Interviewer: The target is the bacterial flagellar protein FliJ.

Its sequence: MIYKFPFEAVLRHRKFLEESLQRELGDMKRALLDKRKKLQSLKKAGESFSEVLRKKIEGKSIKGSEVQLYTRFIERLSRQMDLEKKSISALVNDVEEKRQELKAAMKDRKVIEKLKEKGLESFRLNIMKKEQIFLNEMAAVRFDGNENMK

The starting binder: MSPEEKAKIAEDKFKEAMVRLAEHRVEWSEKIGPDNPEAQERLEDVVFDAAVHLADKMIALDLTDDDLEDALAALDEVD

The predicted pose of the binder on its target:
């Protein structure tokens, strides 16, 4: 006999939801990693361009018009860094929210799985009881037959 | 070669590349002149993308002389 769990469709739906949230969270974490790499690259480019400007000013090898080109470019990098920082902050919050959704889905799935475990154990115990009753009946029939032989 | 030695080499290449990129940018901005704002904007976009790309390569410890030459060639194609 095979145990048929009454809430199998519910369990399947809860597993599907959990798996969907895991995939979404994974995608968001990869996106977050990409944004952090972009921010690091912007920082390195900005630091390097600023160092080039500083050395040219100290060496007095730069025109005023060149200084303005450098400063405008450095300002653009700074604005892009600020935008990326805001995007990272927003995505970090989204990742945490998704993480909490996944945690809740895991708890919901585990509740149903425990119900299935308990139902399966009850089913197995019932099968063992039926087998013991059958074996006791077979022993009683054999005992009765022996008594009739005398 | 240790990871620290690889990082140092990549960083040194990056600093040299950024000097070259910055100098090329000034040269091209002067060639284009102030009367062509669309070309000036295209130049700034190309330089920005090149600077970020070279930084990506440096962080990944993957920056080569070919990467710099490709970046400089991209500036040459703005106009």
């Amino acid at each position: 006999m095979i145990y048929k769990f009454p809430f199998e469709a519910v369990l399947r739906h809860r597993k599907f939801l959990e798996e969907s949230l895991q995939r979404e969270l994974g995608d968001m974490k990869r996106a977050l990693l990409d944004k952090r790499k972009k921010l690091q690259s912007l920082k390195k480019a900005g630091e390097s361009f600023s160092e080039v400007l500083r050395k040219k000013i100290e060496g007095k090898s730069i025109k005023g018009s060149e200084v303005q080109l450098y400063t405008r470019f450095i300002e653009r990098l700074s604005r892009q860094m600020d935008l990326e920082k805001k995007s990272i902050s927003a995505l970090v919050n989204d990742v945490e929210e998704k993480r909490q959704e996944l945690k809740a889905a895991m708890k919901d799935r585990k509740v149903i799985e425990k119900l299935k475990e308990k139902g399966l154990e009850s089913f197995r115990l019932n099968i063992m009881k039926k087998e013991q009753i059958f074996l006791n009946e077979m022993a009683a029939v054999r005992f009765d037959g022996n008594e009739n032989m005398k | 070669m240790s990871p620290e030695e690889k990082a140092k080499i990549a960083e040194d290449k990056f600093k040299e590349a950024m000097v070259r990129l910055a100098e090329h940018r000034v040269e091209w901005s002067e060639k284009i002149g102030p009367d062509n704002p669309e070309a000036q904007e295209r130049l700034e976009d190309v330089v920005f993308d090149a600077a970020v790309h070279l930084a990506d390569k440096m962080i990944a410890l993957d920056l080569t002389d070919d990467d710099l030459e490709d970046a400089l060639a991209a500036l040459d194609e703005v106009d």

Every structure and outcome here is a computed prediction, with no binding measured.

Is M18→A/S29→L in the binder bad news for binding?

Designer: Yes, predicted binding suffers badly. In the binder's first helix, M18 rests against the target's S48 and F49, while S29 only grazes target L69. The variant has no reliable placement on FliJ. Alanine may leave a hollow beside F49, or leucine may crowd L69; the paired replacements can't be separated.

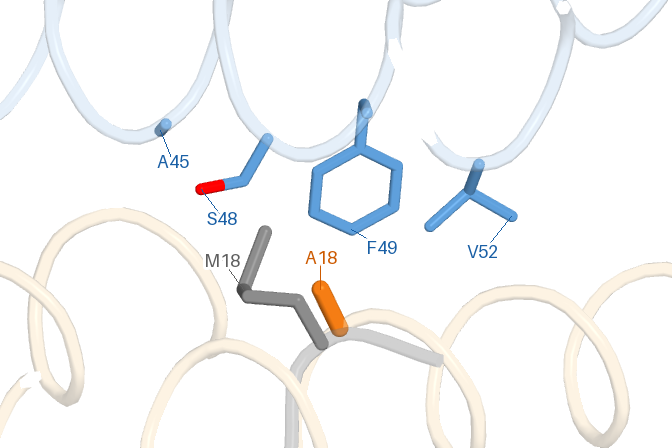
M18→A beside target A45, S48, F49 and V52, with the old side chain gray, the new one orange and target residues blue. Here and below, any dashes link polar atoms that lie close in one sampled model; the text counts only contacts that most of the models share.

Interviewer: Does V26→A leave binding unchanged?

Designer: No, predicted binding drops sharply. V26, in the first helix, leans on the target's E66, and with alanine no dependable complex emerges. This binder may need the support of valine's extra methyl groups.

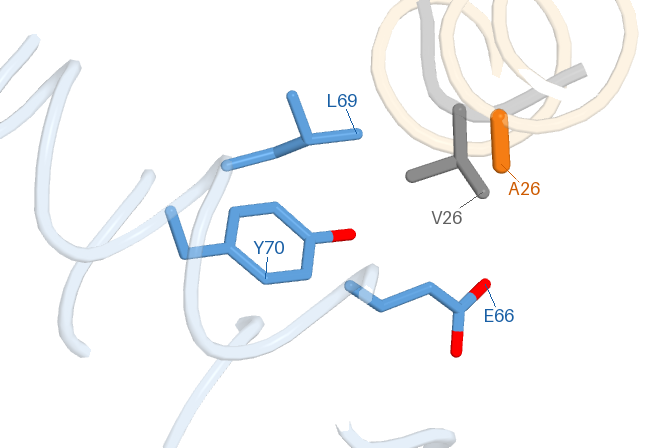
V26→A near target E66, L69 and Y70.

Interviewer: With I59→L, does the binder hold on any differently?

Designer: Yes, it is predicted to hold on better. I59, in the second helix, touches the target's Q40 and S41. Leucine keeps both and also reaches K44. It branches farther from the backbone, which may help it meet that lysine's hydrocarbon stem. This variant becomes the parent sequence.

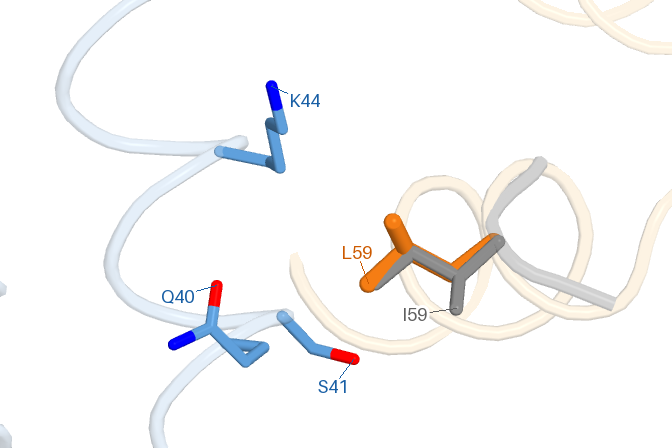
I59→L with target Q40, S41 and K44.

Interviewer: Is E23→D a gain or a loss?

Designer: Seemingly a wash in the prediction. E23, in the first helix, forms a salt bridge with the target's K56. Aspartate is shorter but keeps the charge and the bridge. The parent sequence stays.

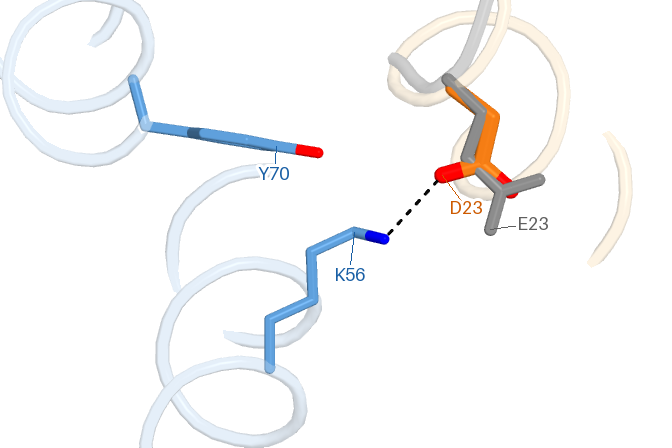
E23→D near target K56 and Y70.

Interviewer: Would E44→Q/L59→M bind more weakly than the parent sequence, or more strongly?

Designer: Much more weakly, by prediction. In the second helix, E44 brushes the target's F73 and R76, and L59 sits against target Q40, S41 and K44. The variant finds no convincing position. Glutamine removes a negative charge near an arginine, and methionine is floppier than leucine; either could matter.

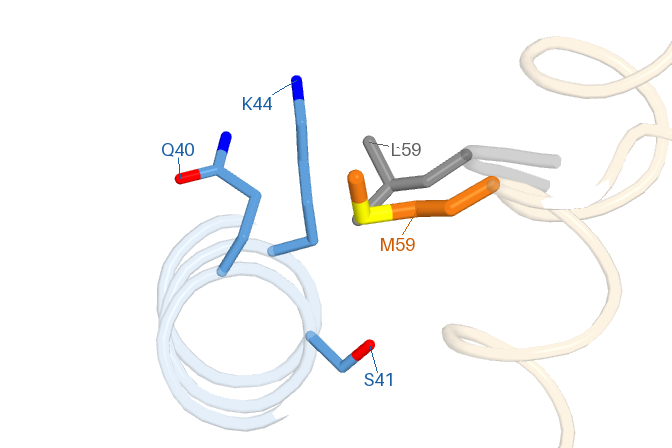
L59→M beside target Q40, S41 and K44.

Interviewer: Is E23→R/A55→K bad news?

Designer: Yes, modelled binding suffers severely, and the complex becomes uncertain. Arginine puts a positive charge where E23 pairs with the target's K56. Lysine puts a long cation where little A55, in the second helix, nestles against target S41. Repulsion and crowding are both plausible.

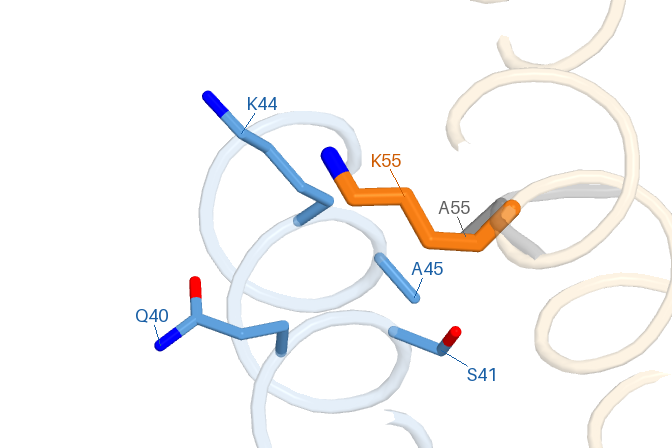
A55→K, with the variant laid onto the earlier design's pose, near target Q40, S41, K44 and A45.

Interviewer: Does V26→A leave binding unchanged now that the binder carries L59?

Designer: No, predicted binding again falls steeply, with no trustworthy placement. Leucine at 59 apparently can't make up for trimming the valine that meets the target's E66.

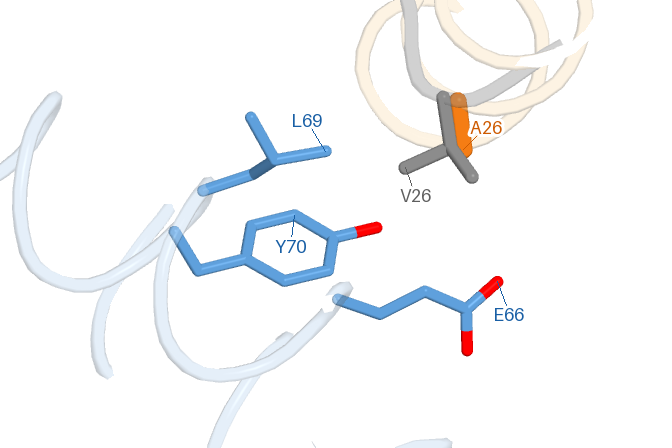
V26→A beside target E66, L69 and Y70.

Interviewer: Does W28→Q change the binder's hold?

Designer: Not really; the predicted hold is about the same. Neither side chain at this first-helix position makes lasting contact with FliJ, which probably explains why a large aromatic can give way to a polar amide. The parent sequence keeps W28.

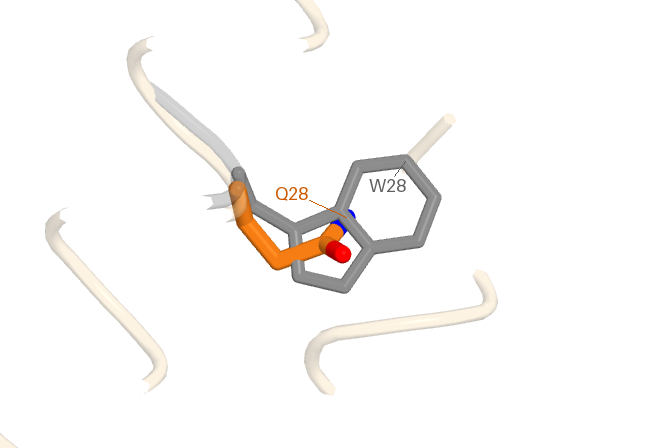
W28→Q, with no target residue close enough to be drawn.

Interviewer: Is F14→W/R25→L a gain or a loss?

Designer: A predicted loss. Both sit in the first helix. Tryptophan keeps F14's contacts with the target's K44 and S48, adds A45 and hydrogen-bonds to S48. Leucine still touches target L69 and F73 but lacks R25's hydrogen bond to the L69 backbone.

Elsewhere, binder E11 and E44 gain salt bridges to target K44 and R72, while the bridge from binder E23 to target K56 goes, as does some hydrophobic contact with target F49 and F73. These mixed changes don't clearly explain the decline.

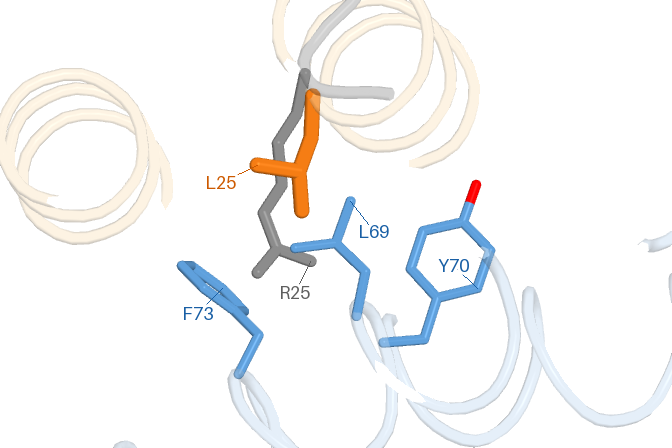
R25→L with target L69, Y70 and F73.

Interviewer: Would E23→Q/F48→M bind more weakly or more strongly?

Designer: Roughly equally, the prediction says. Neutral glutamine gives up the salt bridge and only skims the target's K56. F48, in the second helix, lies among target L42, F73, R76, L77 and Q80, and methionine reaches all but L42. Binder E41 also gains a salt bridge to target R76. A long, flexible hydrophobe seems able to stand in for the ring, at least in this pairing. Neither replacement is kept.

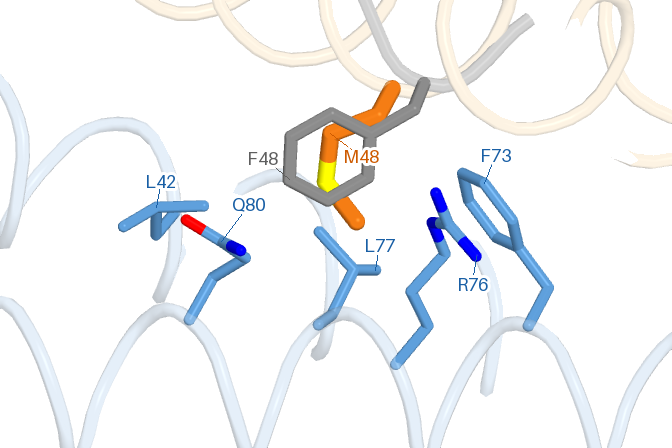
F48→M among target L42, F73, R76, L77 and Q80.

Interviewer: Is E23→I bad news for binding?

Designer: Yes, very bad in the prediction, with no credible docked arrangement. Losing the bridge to the target's K56 can hardly be the whole reason, since the glutamine variant loses it too. I suspect a branched, greasy side chain suits this spot beside a lysine poorly.

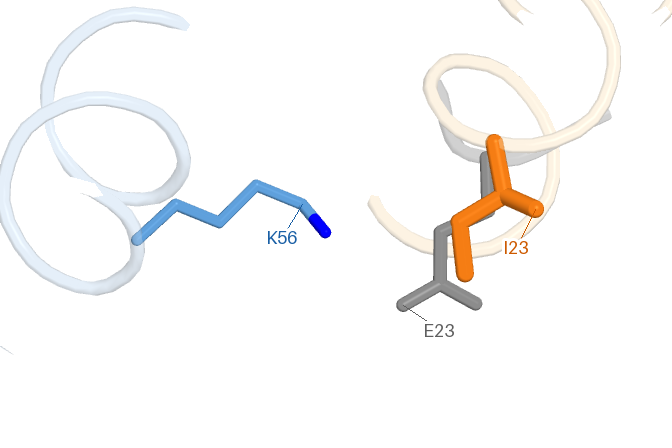
E23→I near target K56.

Interviewer: Does A22→L/F48→L leave binding unchanged?

Designer: No, computed binding goes far down. Leucine at 22, in the first helix, meets the target's F49 and Y70 just as alanine does, but with much more bulk. Leucine at 48 keeps target F73, L77 and Q80 and lets go of L42 and R76. Binder E30 also loses its salt bridge to target K63, although binder E41 gains one to R76. Overfilling one site or underfilling the other could be responsible.

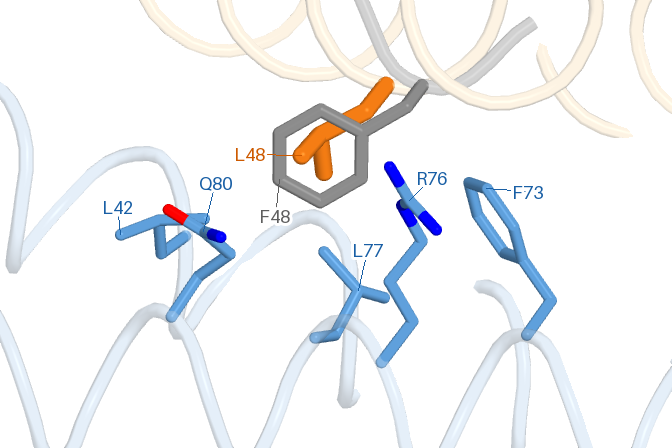
F48→L among target L42, F73, R76, L77 and Q80.

Interviewer: With E23→R/E41→N, does the binder hold on differently?

Designer: Yes, it is predicted to lose much of its hold. Arginine abandons the bridge to the target's K56 and merely grazes Y70. Position 41, in the second helix, has no persistent target contact before or after. Binder L21 and A51 also slip off target F49 and F73. Both R23 variants fare badly, suggesting that positive charge is unwelcome near K56, though neither tests it alone.

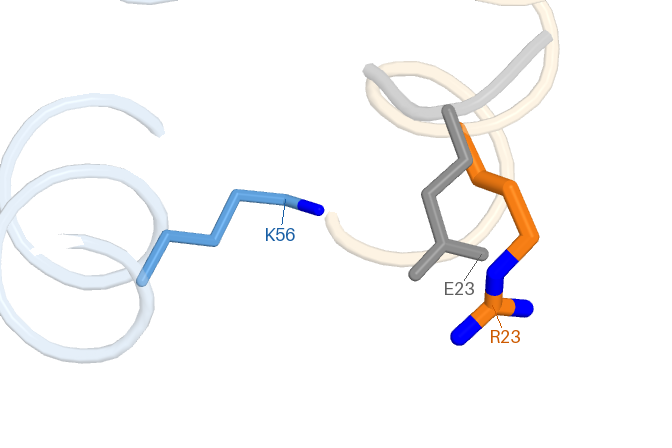
E23→R near target K56.

Interviewer: Is R25→F/A60→S a gain or a loss?

Designer: A predicted gain, and this becomes the parent sequence. Phenylalanine gives up arginine's backbone hydrogen bond but still lies against the target's L69 and F73, a natural setting for an aromatic ring. Position 60, in the second helix, has no regular target contact either way. Binder A22 gains a backbone hydrogen bond to target Y70, and binder S29 settles against L69.

Binder E23 loses its bridge to K56, and L21 and A51 their contacts with F49 and F73, so those look dispensable here. The ring is the likelier cause of the gain, but serine's share is unknown.

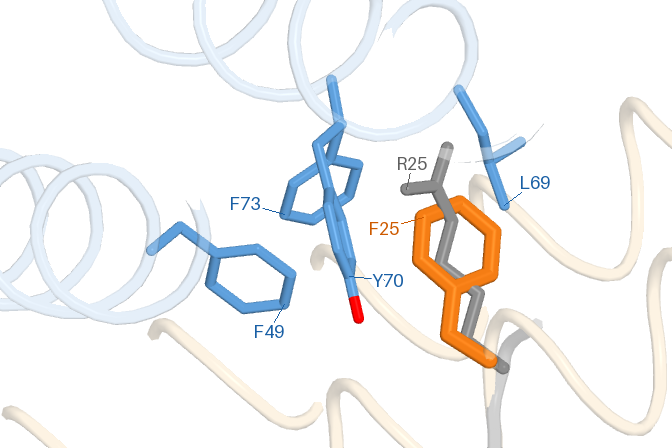
R25→F with target F49, L69, Y70 and F73.

Interviewer: Would K6→R/V26→A bind more weakly than this parent sequence, or more strongly?

Designer: About equally, as modelled. Position 6, early in the first helix, stays clear of FliJ. V26 now touches the target's E66 and Y70, and alanine keeps both. Binder F25 also reaches Y70, binder E44 meets target F73, and binder E23 regains its bridge to K56. The parent sequence stands.

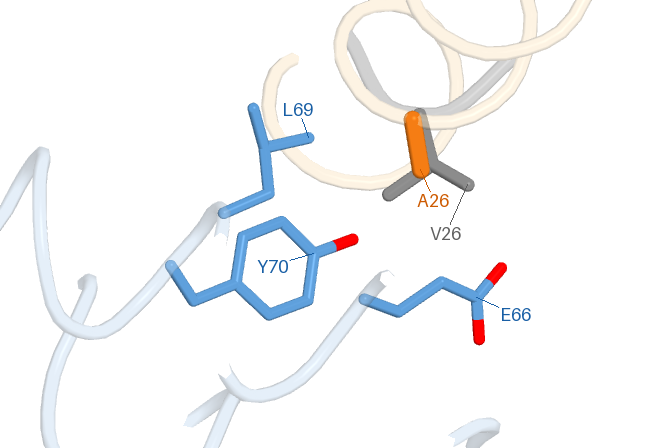
V26→A, from the K6→R/V26→A variant, near target E66, L69 and Y70.

Interviewer: And V26→A alone: is that bad news here?

Designer: No, the predicted effect is neutral, with the same contacts, so R6 isn't needed to rescue it. A replacement that is ruinous before R25→F/A60→S is tolerated afterward, perhaps because F25 spreads onto the target's Y70 and supplies the missing support. V26 stays.

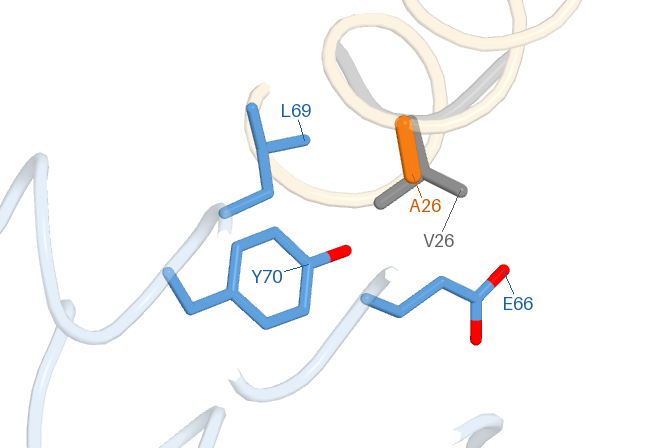
V26→A alone, beside target E66, L69 and Y70.

Interviewer: Does V52→K/D56→R leave binding unchanged?

Designer: No, predicted binding plunges. In the second helix, V52 lightly touches the target's S41, L42 and L77. Lysine lies against L42 but brings its charge close to target K38. Position 56 only brushes target S41, whether aspartate or arginine. Together they add positive charge facing a lysine-rich stretch of FliJ, so repulsion is a reasonable guess.

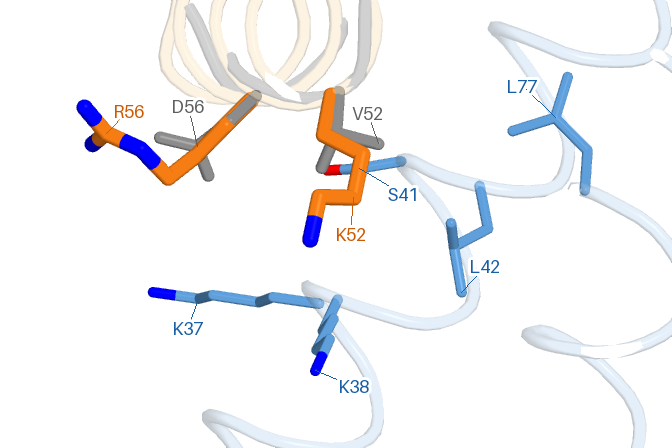
V52→K/D56→R near target K37, K38, S41, L42 and L77.

Interviewer: Which design comes out best overall?

Designer: The one carrying R25→F/I59→L/A60→S. Its modelled interface is confident, and it is predicted to bind far better than the starting binder.

Its sequence: MSPEEKAKIAEDKFKEAMVRLAEHFVEWSEKIGPDNPEAQERLEDVVFDAAVHLADKMLSLDLTDDDLEDALAALDEVD

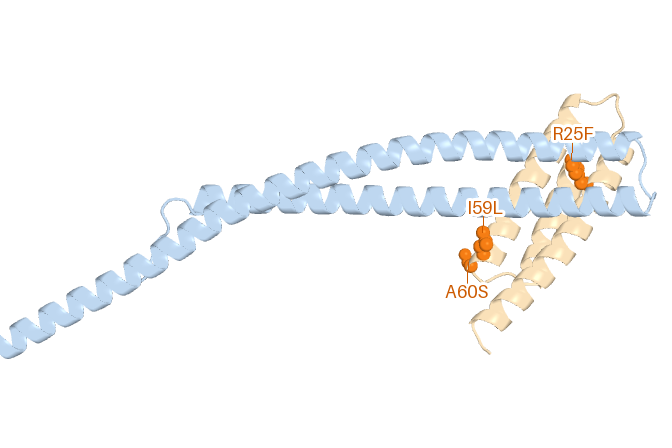
The whole final complex, with the target pale blue, the binder pale orange and side chains that differ from the start as orange spheres.

Interviewer: What does this target want from a binder?

Designer: The predictions favor hydrophobic side chains along both helices. Binder F25 and V47 meet the target's F73, and F48 fills the patch between target L42, F73 and L77, with methionine a possible substitute. Binder M18 and a small A22 cover target F49. Binder F14, M58 and L59 gather around target K44, with leucine preferred to isoleucine at 59, and a small A55 sits against target S41. Valine is the safer choice at 26, since alanine is tolerated only alongside F25 and S60.

Around that core, binder E30, E44 and D45 pair with target K63, R72 and R76. Position 23 does best with an acidic or neutral polar side chain, and isoleucine there is one to avoid. With less certainty, because the replacements come in pairs, the predictions also argue against shrinking 18, enlarging 22, and adding positive charge at 23, 52, 55 or 56, which lie near the target's lysines.